# A nanobody against a bacterial HicB family antitoxin

The surface covered by this nanobody spans a helix, a neighboring strand and adjoining loops of a type II toxin-antitoxin system HicB family antitoxin. The helix presents alanine, leucine, tryptophan and phenylalanine side chains, with polar and charged groups nearby.

Target sequence: MKNSSSSKYEIIIYWDNQDNIFVAEVPDLPGCSAHGKTQVAAVQNVNDAVELWLETAHKFGDEIPQPRRHQLAA

Starting nanobody: QVQLQESGGGLVQAGGSLRLSCAASGTGYFILLSGWYRQAPGKEREFVAAIFQGVKTYYADSVKGRFTISRDNAKNTVYLQMNSLKPEDTAVYYCAVHAINGWESSQKEYWGQGTQVTVSS

All structures here are models, so every effect on binding is a prediction rather than a measurement. Numbering runs sequentially along each chain and follows no antibody scheme. Edits are always in the nanobody, and each trial is compared with the baseline, the best design up to that point.

## Trial 1: Q107L

Q107, in CDR3, rests against L52 on the target's helix. Replacing it with leucine is predicted to strengthen binding. The new side chain meets the same target residue, and a nonpolar group probably suits that leucine better than an amide does. Q107L enters the baseline.

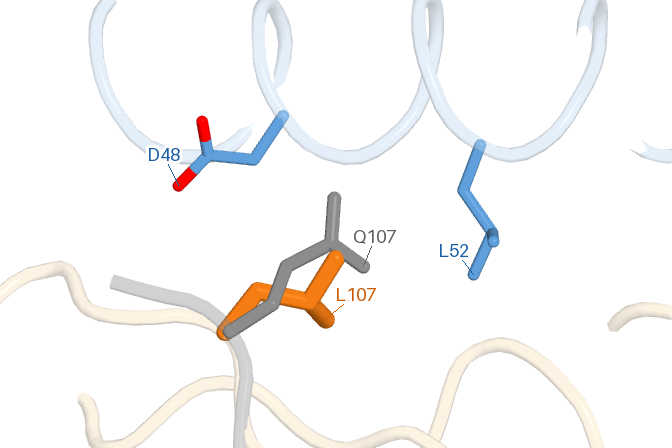
Q107L beside target D48 and L52, with the old side chain in gray, the new one in orange and target residues in blue. These views use one predicted model apiece and draw its polar contacts as dashes; the text counts only contacts that most of the models share.

## Trial 2: G102L and W103D

In CDR3, G102 has no steady contact with the target, while W103 lies against target K37. With both edits, the modelled interface improves. L102 reaches target I21 and H35, and D103 forms a salt bridge with the lysine. Added packing and charge pairing could each contribute, and both edits are kept.

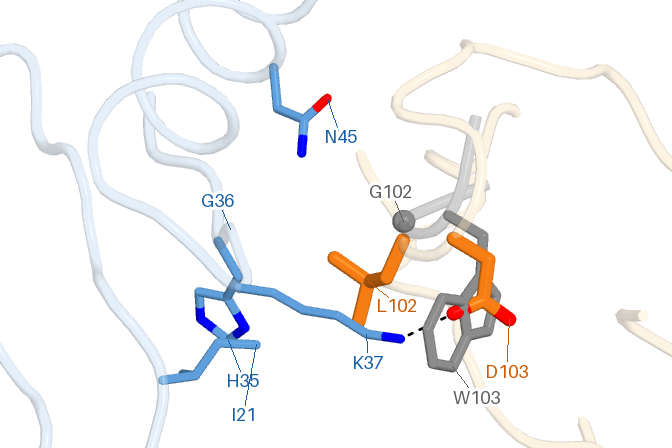
G102L and W103D with target I21, H35 and K37.

## Trial 3: F30R and L107M

F30, in CDR1, covers target A34 and H35, and L107 now only grazes target D48 and L52. Predicted binding is much weaker with this pair. R30 retains H35 but loses A34, while M107 makes fuller contact with both its neighbors. Losing a flat ring from the strand is a plausible cost, though the methionine may share the blame.

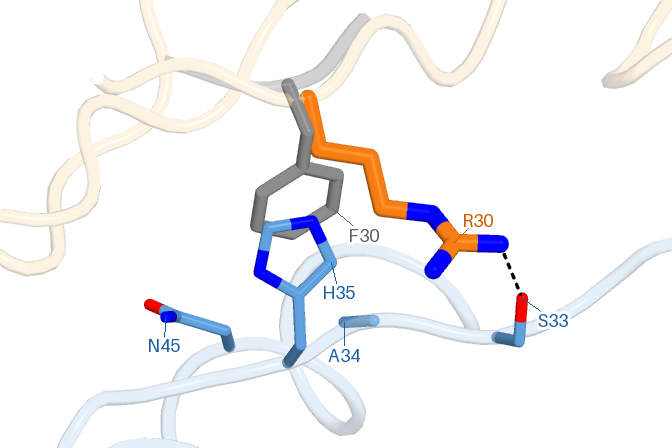
F30R near target S33, A34 and H35.

## Trial 4: F52W and Y58P

Both sites are in CDR2. F52 sits against target G31, L52 and W53, while Y58 lies along target T56, F60 and D62 and hydrogen-bonds to the aspartate. The combination is computed to be unfavorable. W52 loses G31, and P58 keeps only F60. Proline lacks tyrosine's reach and hydroxyl, which may account for part of the result.

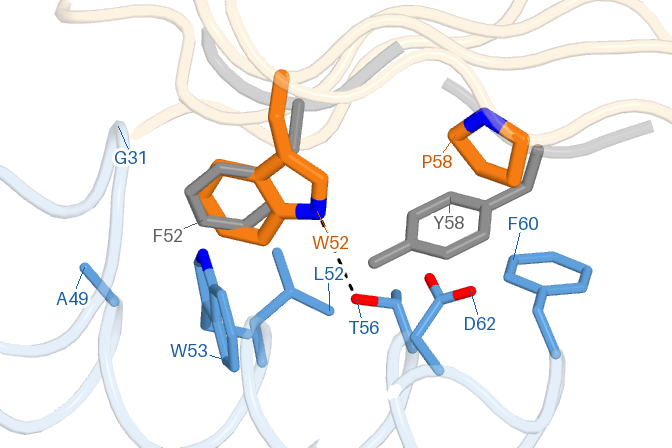
F52W and Y58P with target G31, L52, W53, T56, F60 and D62.

## Trial 5: S105F

S105, in CDR3, brushes target A41, Q44, N45 and D48. Phenylalanine here is predicted to destabilize the complex. The ring settles on A41, and L107 closes in on target L52, but L33 loses that leucine and L102 loses target I21. A bulky group on this largely polar stretch seems to disturb packing elsewhere.

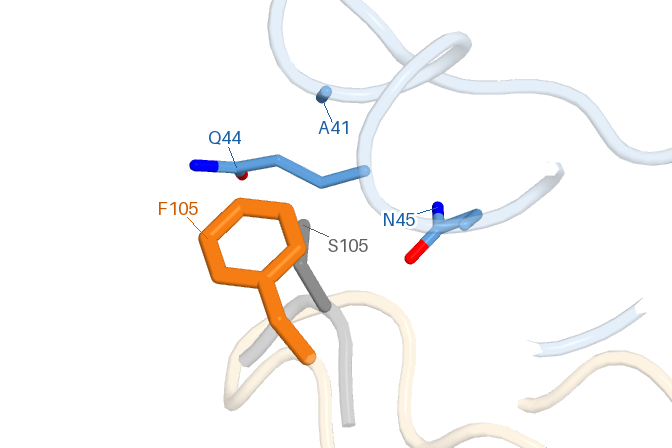
S105F beside target A41, Q44 and N45.

## Trial 6: L107F

L107 makes only light contact with target D48 and L52. When it becomes phenylalanine, the modelled interface deteriorates sharply. F107 engages both residues more fully, yet L102 leaves target I21 and D103 loses its salt bridge to target K37. The rigid ring probably fits only by displacing other parts of CDR3.

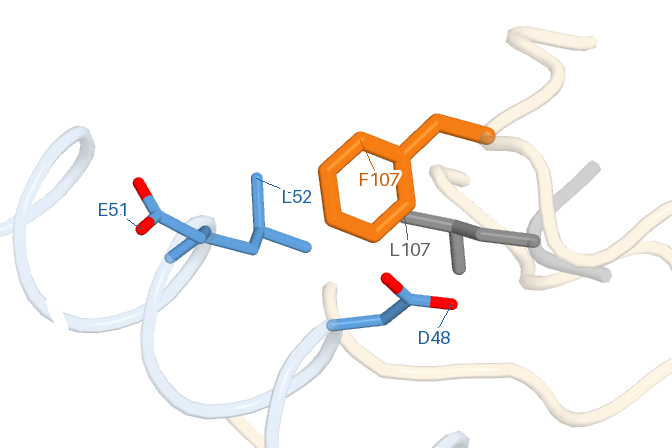
L107F with target D48, E51 and L52.

## Trial 7: G28D and Q53E

G28, in CDR1, has no lasting target contact. Q53, in CDR2, hydrogen-bonds to the backbone of target G31 and to both the backbone and side chain of target S33. Together the edits are predicted to stabilize the complex.

D28 joins D103 in pairing with target K37. E53 keeps the bonds to S33 and now simply rests against G31, while L102 loses target I21. The new salt bridge is an attractive explanation, but neither edit is tested alone. Both carry forward.

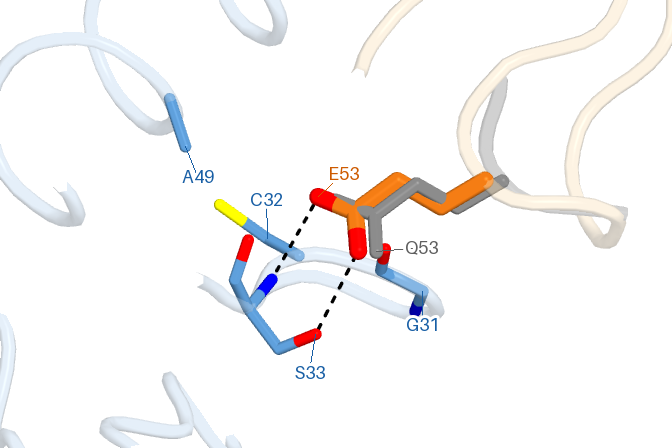
Q53E beside target G31 and S33.

## Trial 8: E53R and S105P

E53 is hydrogen-bonded to target S33, and S105 skims the helix around target N45. This pair is predicted to weaken binding. R53 bonds to target S33 and H35 but gives up the S33 backbone, and P105 hardly reaches N45. Y58 also loses its hydrogen bond to target D62. Some packing is gained elsewhere, apparently too little to offset the charge reversal, the proline or both.

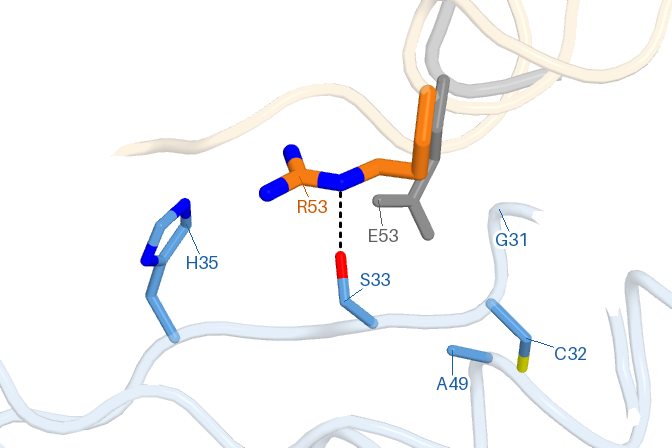
E53R with target G31, S33 and H35.

## Trial 9: L33F and Y58S

L33, in CDR1, touches target L52, and Y58 spans target T56, F60 and D62. The two edits are computed to be strongly unfavorable. F33 adds T56, while S58 loses it but keeps F60 and the hydrogen bond to D62. Farther away, D28 parts from target K37 and F30 from target S33 and A34. The binder may be shifting toward the helix's far end at the strand's expense.

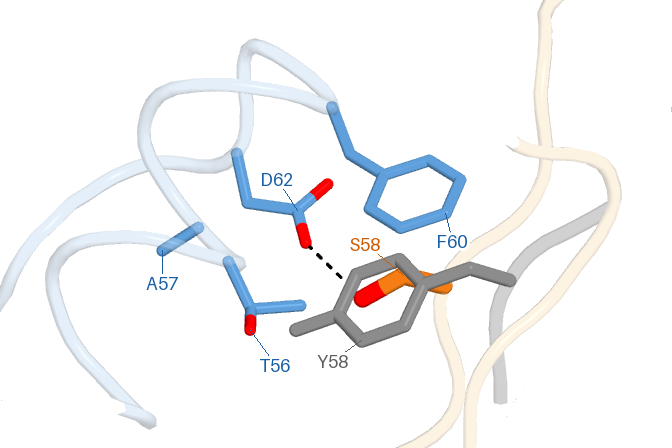
Y58S beside target T56, F60 and D62.

## Trial 10: E109L

E109, in CDR3, makes no consistent contact with the target. Leucine leaves predicted binding essentially unchanged. It finds no partner either, so the position appears to lie outside the interface. The baseline keeps glutamate.

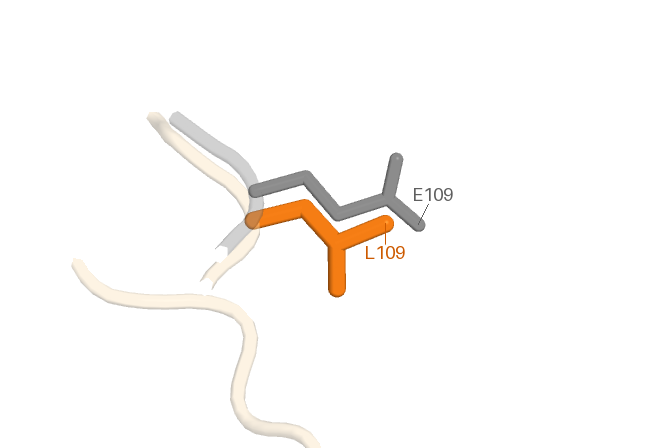
E109L, with no target residue close enough to draw.

## Trial 11: F52W and V55G

In CDR2, F52 contacts target L52 and W53, and V55 contacts target G31. Predicted binding is weaker after these edits. W52 keeps the same partners, but G55 has none, and E53 loses its hold on target S33. A larger ring or a more flexible glycine could each unsettle the loop.

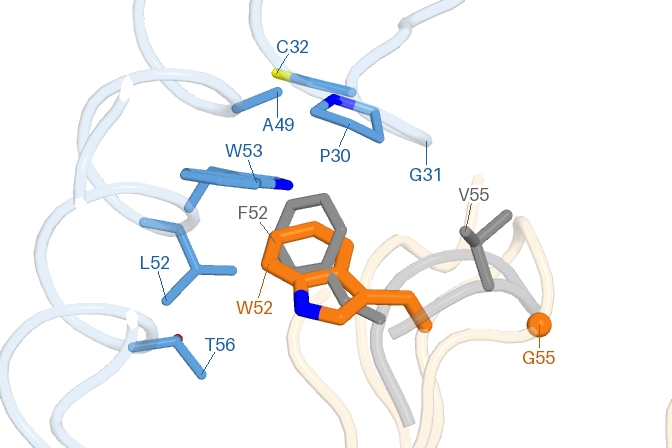
F52W and V55G with target P30, G31, L52 and W53.

## Trial 12: L102N

L102 leans on target H35. Changing it to asparagine is predicted to destabilize the complex substantially. N102 leaves the histidine and only brushes target N45, while D28 loses target K37 and F30 loses target S33. This single edit suggests that nonpolar packing at 102 also helps keep CDR1 in place.

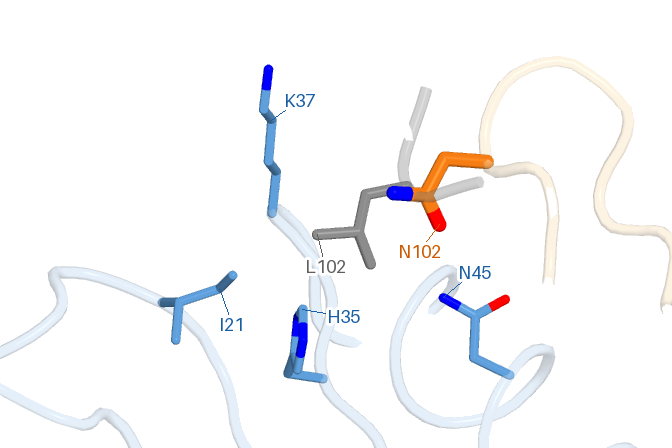
L102N near target I21, H35, K37 and N45.

## Trial 13: F52R and D103Y

F52 lies against target L52 and W53, and D103 pairs with target K37. With both replaced, the modelled interface deteriorates markedly. R52 keeps only the tryptophan, Y103 touches the lysine without a salt bridge, and E53 loses its bond to the backbone of target S33. Placing a charge on a nonpolar patch and removing an ion pair are both likely costs.

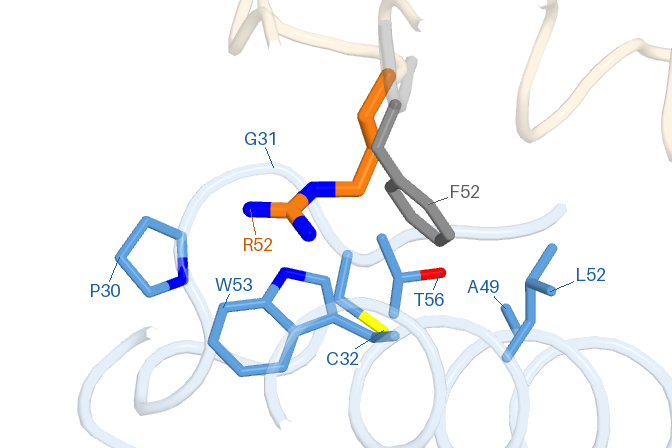
F52R beside target G31, L52 and W53.

## Trial 14: L32V and S105N

L32, in CDR1, contacts target A49 and L52, while S105 only skims the helix. The pair is predicted to strengthen binding. V32 retains A49 alone, and N105 nestles against target N45 and hydrogen-bonds to it. F52 gains target T56, Y58 gains target A57 and L107 closes on target L52, although E53 loses the backbone of target S33.

The amide pairing may help, and the smaller valine may let the helix sit closer, but their shares cannot be separated. Both edits join the baseline.

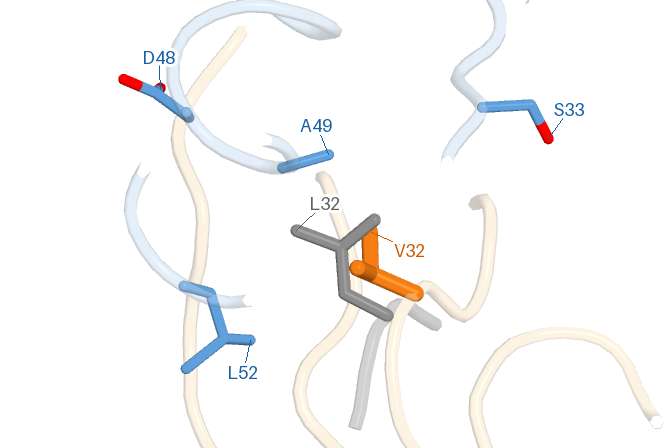
L32V with target A49 and L52.

## Trial 15: H98V

H98, in CDR3, touches target L52. The change to valine is computed to be about neutral. V98 keeps that contact, and I100 gains target A34 as L107 loses L52. The imidazole appears dispensable, but with no clear gain, histidine stays.

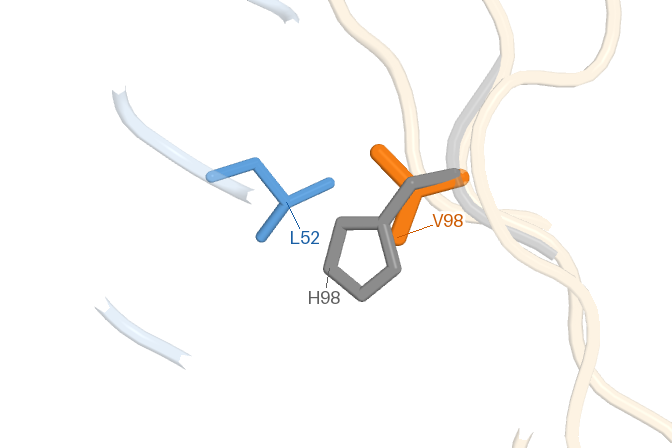
H98V beside target L52.

## Trial 16: F52Y

F52 now contacts target G31, L52, W53 and T56. Adding a hydroxyl is predicted to weaken binding. Y52 hydrogen-bonds to T56 and the backbone of L52 but loses its packing against that leucine. K56 also parts from target W53, and Y58 from target A57. The new bonds apparently do not repay the loss of a close nonpolar fit.

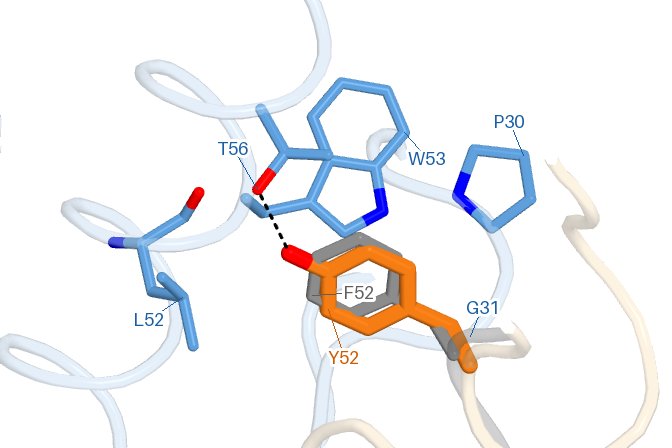
F52Y with target G31, L52, W53 and T56.

## Trial 17: D28N and I100P

D28 forms a salt bridge with target K37, and I100, in CDR3, rests on target N45. Predicted binding is far weaker with these edits. N28 loses the bridge and merely grazes target H35. P100 keeps N45, but N105 lets go of it and L102 leaves H35. New backbone hydrogen bonds from F30 and L107 do not compensate. The lost charge and a proline-distorted CDR3 are both plausible causes.

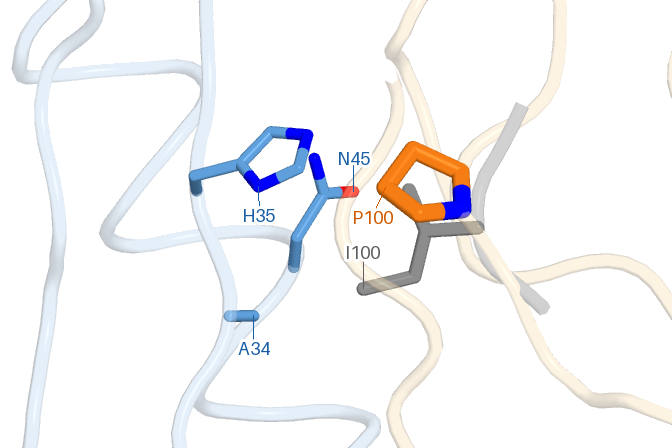
I100P near target A34, H35 and N45.

## Trial 18: F30I and Y58W

F30 covers target S33, A34 and H35, while Y58 contacts target T56, A57, F60 and D62. The combination is computed to be unfavorable. I30 keeps only H35. W58 retains the tyrosine's partners, including the hydrogen bond to D62, and adds target W53, but V32 loses target A49 and F52 loses T56. Reduced coverage of the strand may outweigh whatever the larger ring offers.

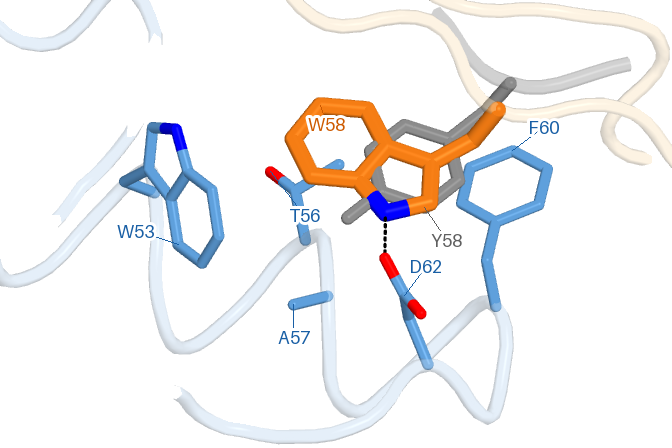
Y58W with target W53, T56, A57, F60 and D62.

## Trial 19: E53Y and N105W

E53 hydrogen-bonds to target S33, and N105 to target N45. These edits are predicted to weaken binding greatly. Y53 touches only target G31, and W105 lies farther along the helix on target V40, A41 and Q44. Both hydrogen bonds disappear, and aromatic bulk seems a poor substitute at one or both sites.

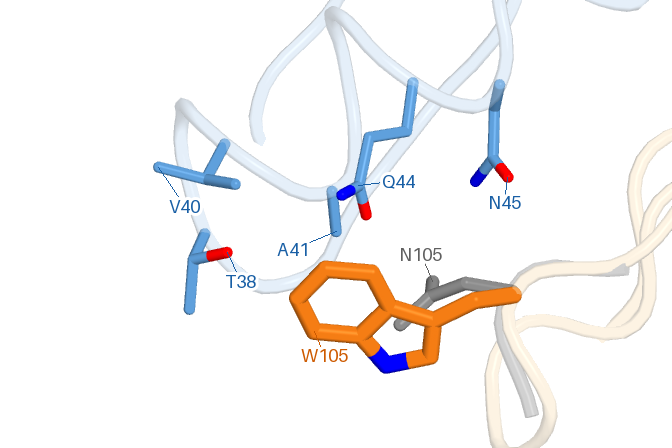
N105W beside target V40, A41, Q44 and N45.

## The resulting design

The best design is the one from trial 14, carrying G28D, L32V, Q53E, G102L, W103D, S105N and Q107L. Its predicted binding is much stronger than that of the starting nanobody, and its interface is modelled with confidence.

Final sequence: QVQLQESGGGLVQAGGSLRLSCAASGTDYFIVLSGWYRQAPGKEREFVAAIFEGVKTYYADSVKGRFTISRDNAKNTVYLQMNSLKPEDTAVYYCAVHAINLDENSLKEYWGQGTQVTVSS

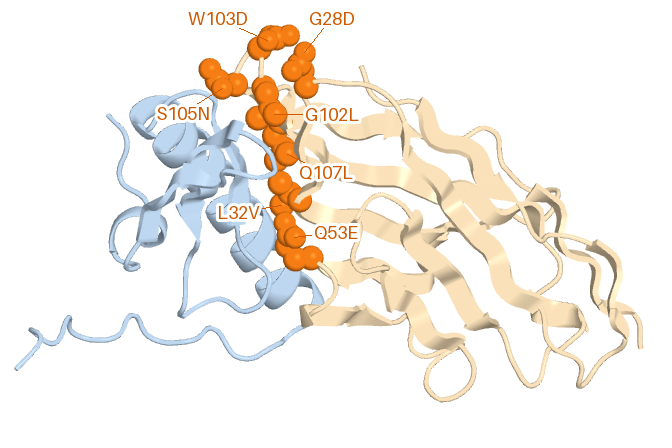
The final complex, with the target in pale blue, the nanobody in pale orange and side chains that differ from the start as orange spheres.

## What this target wants from a binder

On the helix, the predictions favor closely fitting nonpolar side chains. Binder F52, L33 and L107 gather around target L52, V32 meets target A49, and Y58 and framework F47 cover target F60. On the strand, they favor binder L102 and F30 against target H35, with the single-edit evidence supporting the leucine.

Around this packing, the preferred designs match polar partners: binder D28 and D103 with target K37, E53 with target S33, N105 with target N45, and K56 and Y58 with target D62. The edited residues among these arrived in paired edits, so their individual value is less certain.

The predictions argue against phenylalanine at binder positions 105 and 107, tyrosine at 52 and asparagine at 102. Every pair containing a proline or arginine also fares worse, whereas valine at 98 and leucine at 109 make little difference. Above all, the models favor side chains that fit without disturbing their neighbors, since an added contact here often comes with a loss elsewhere.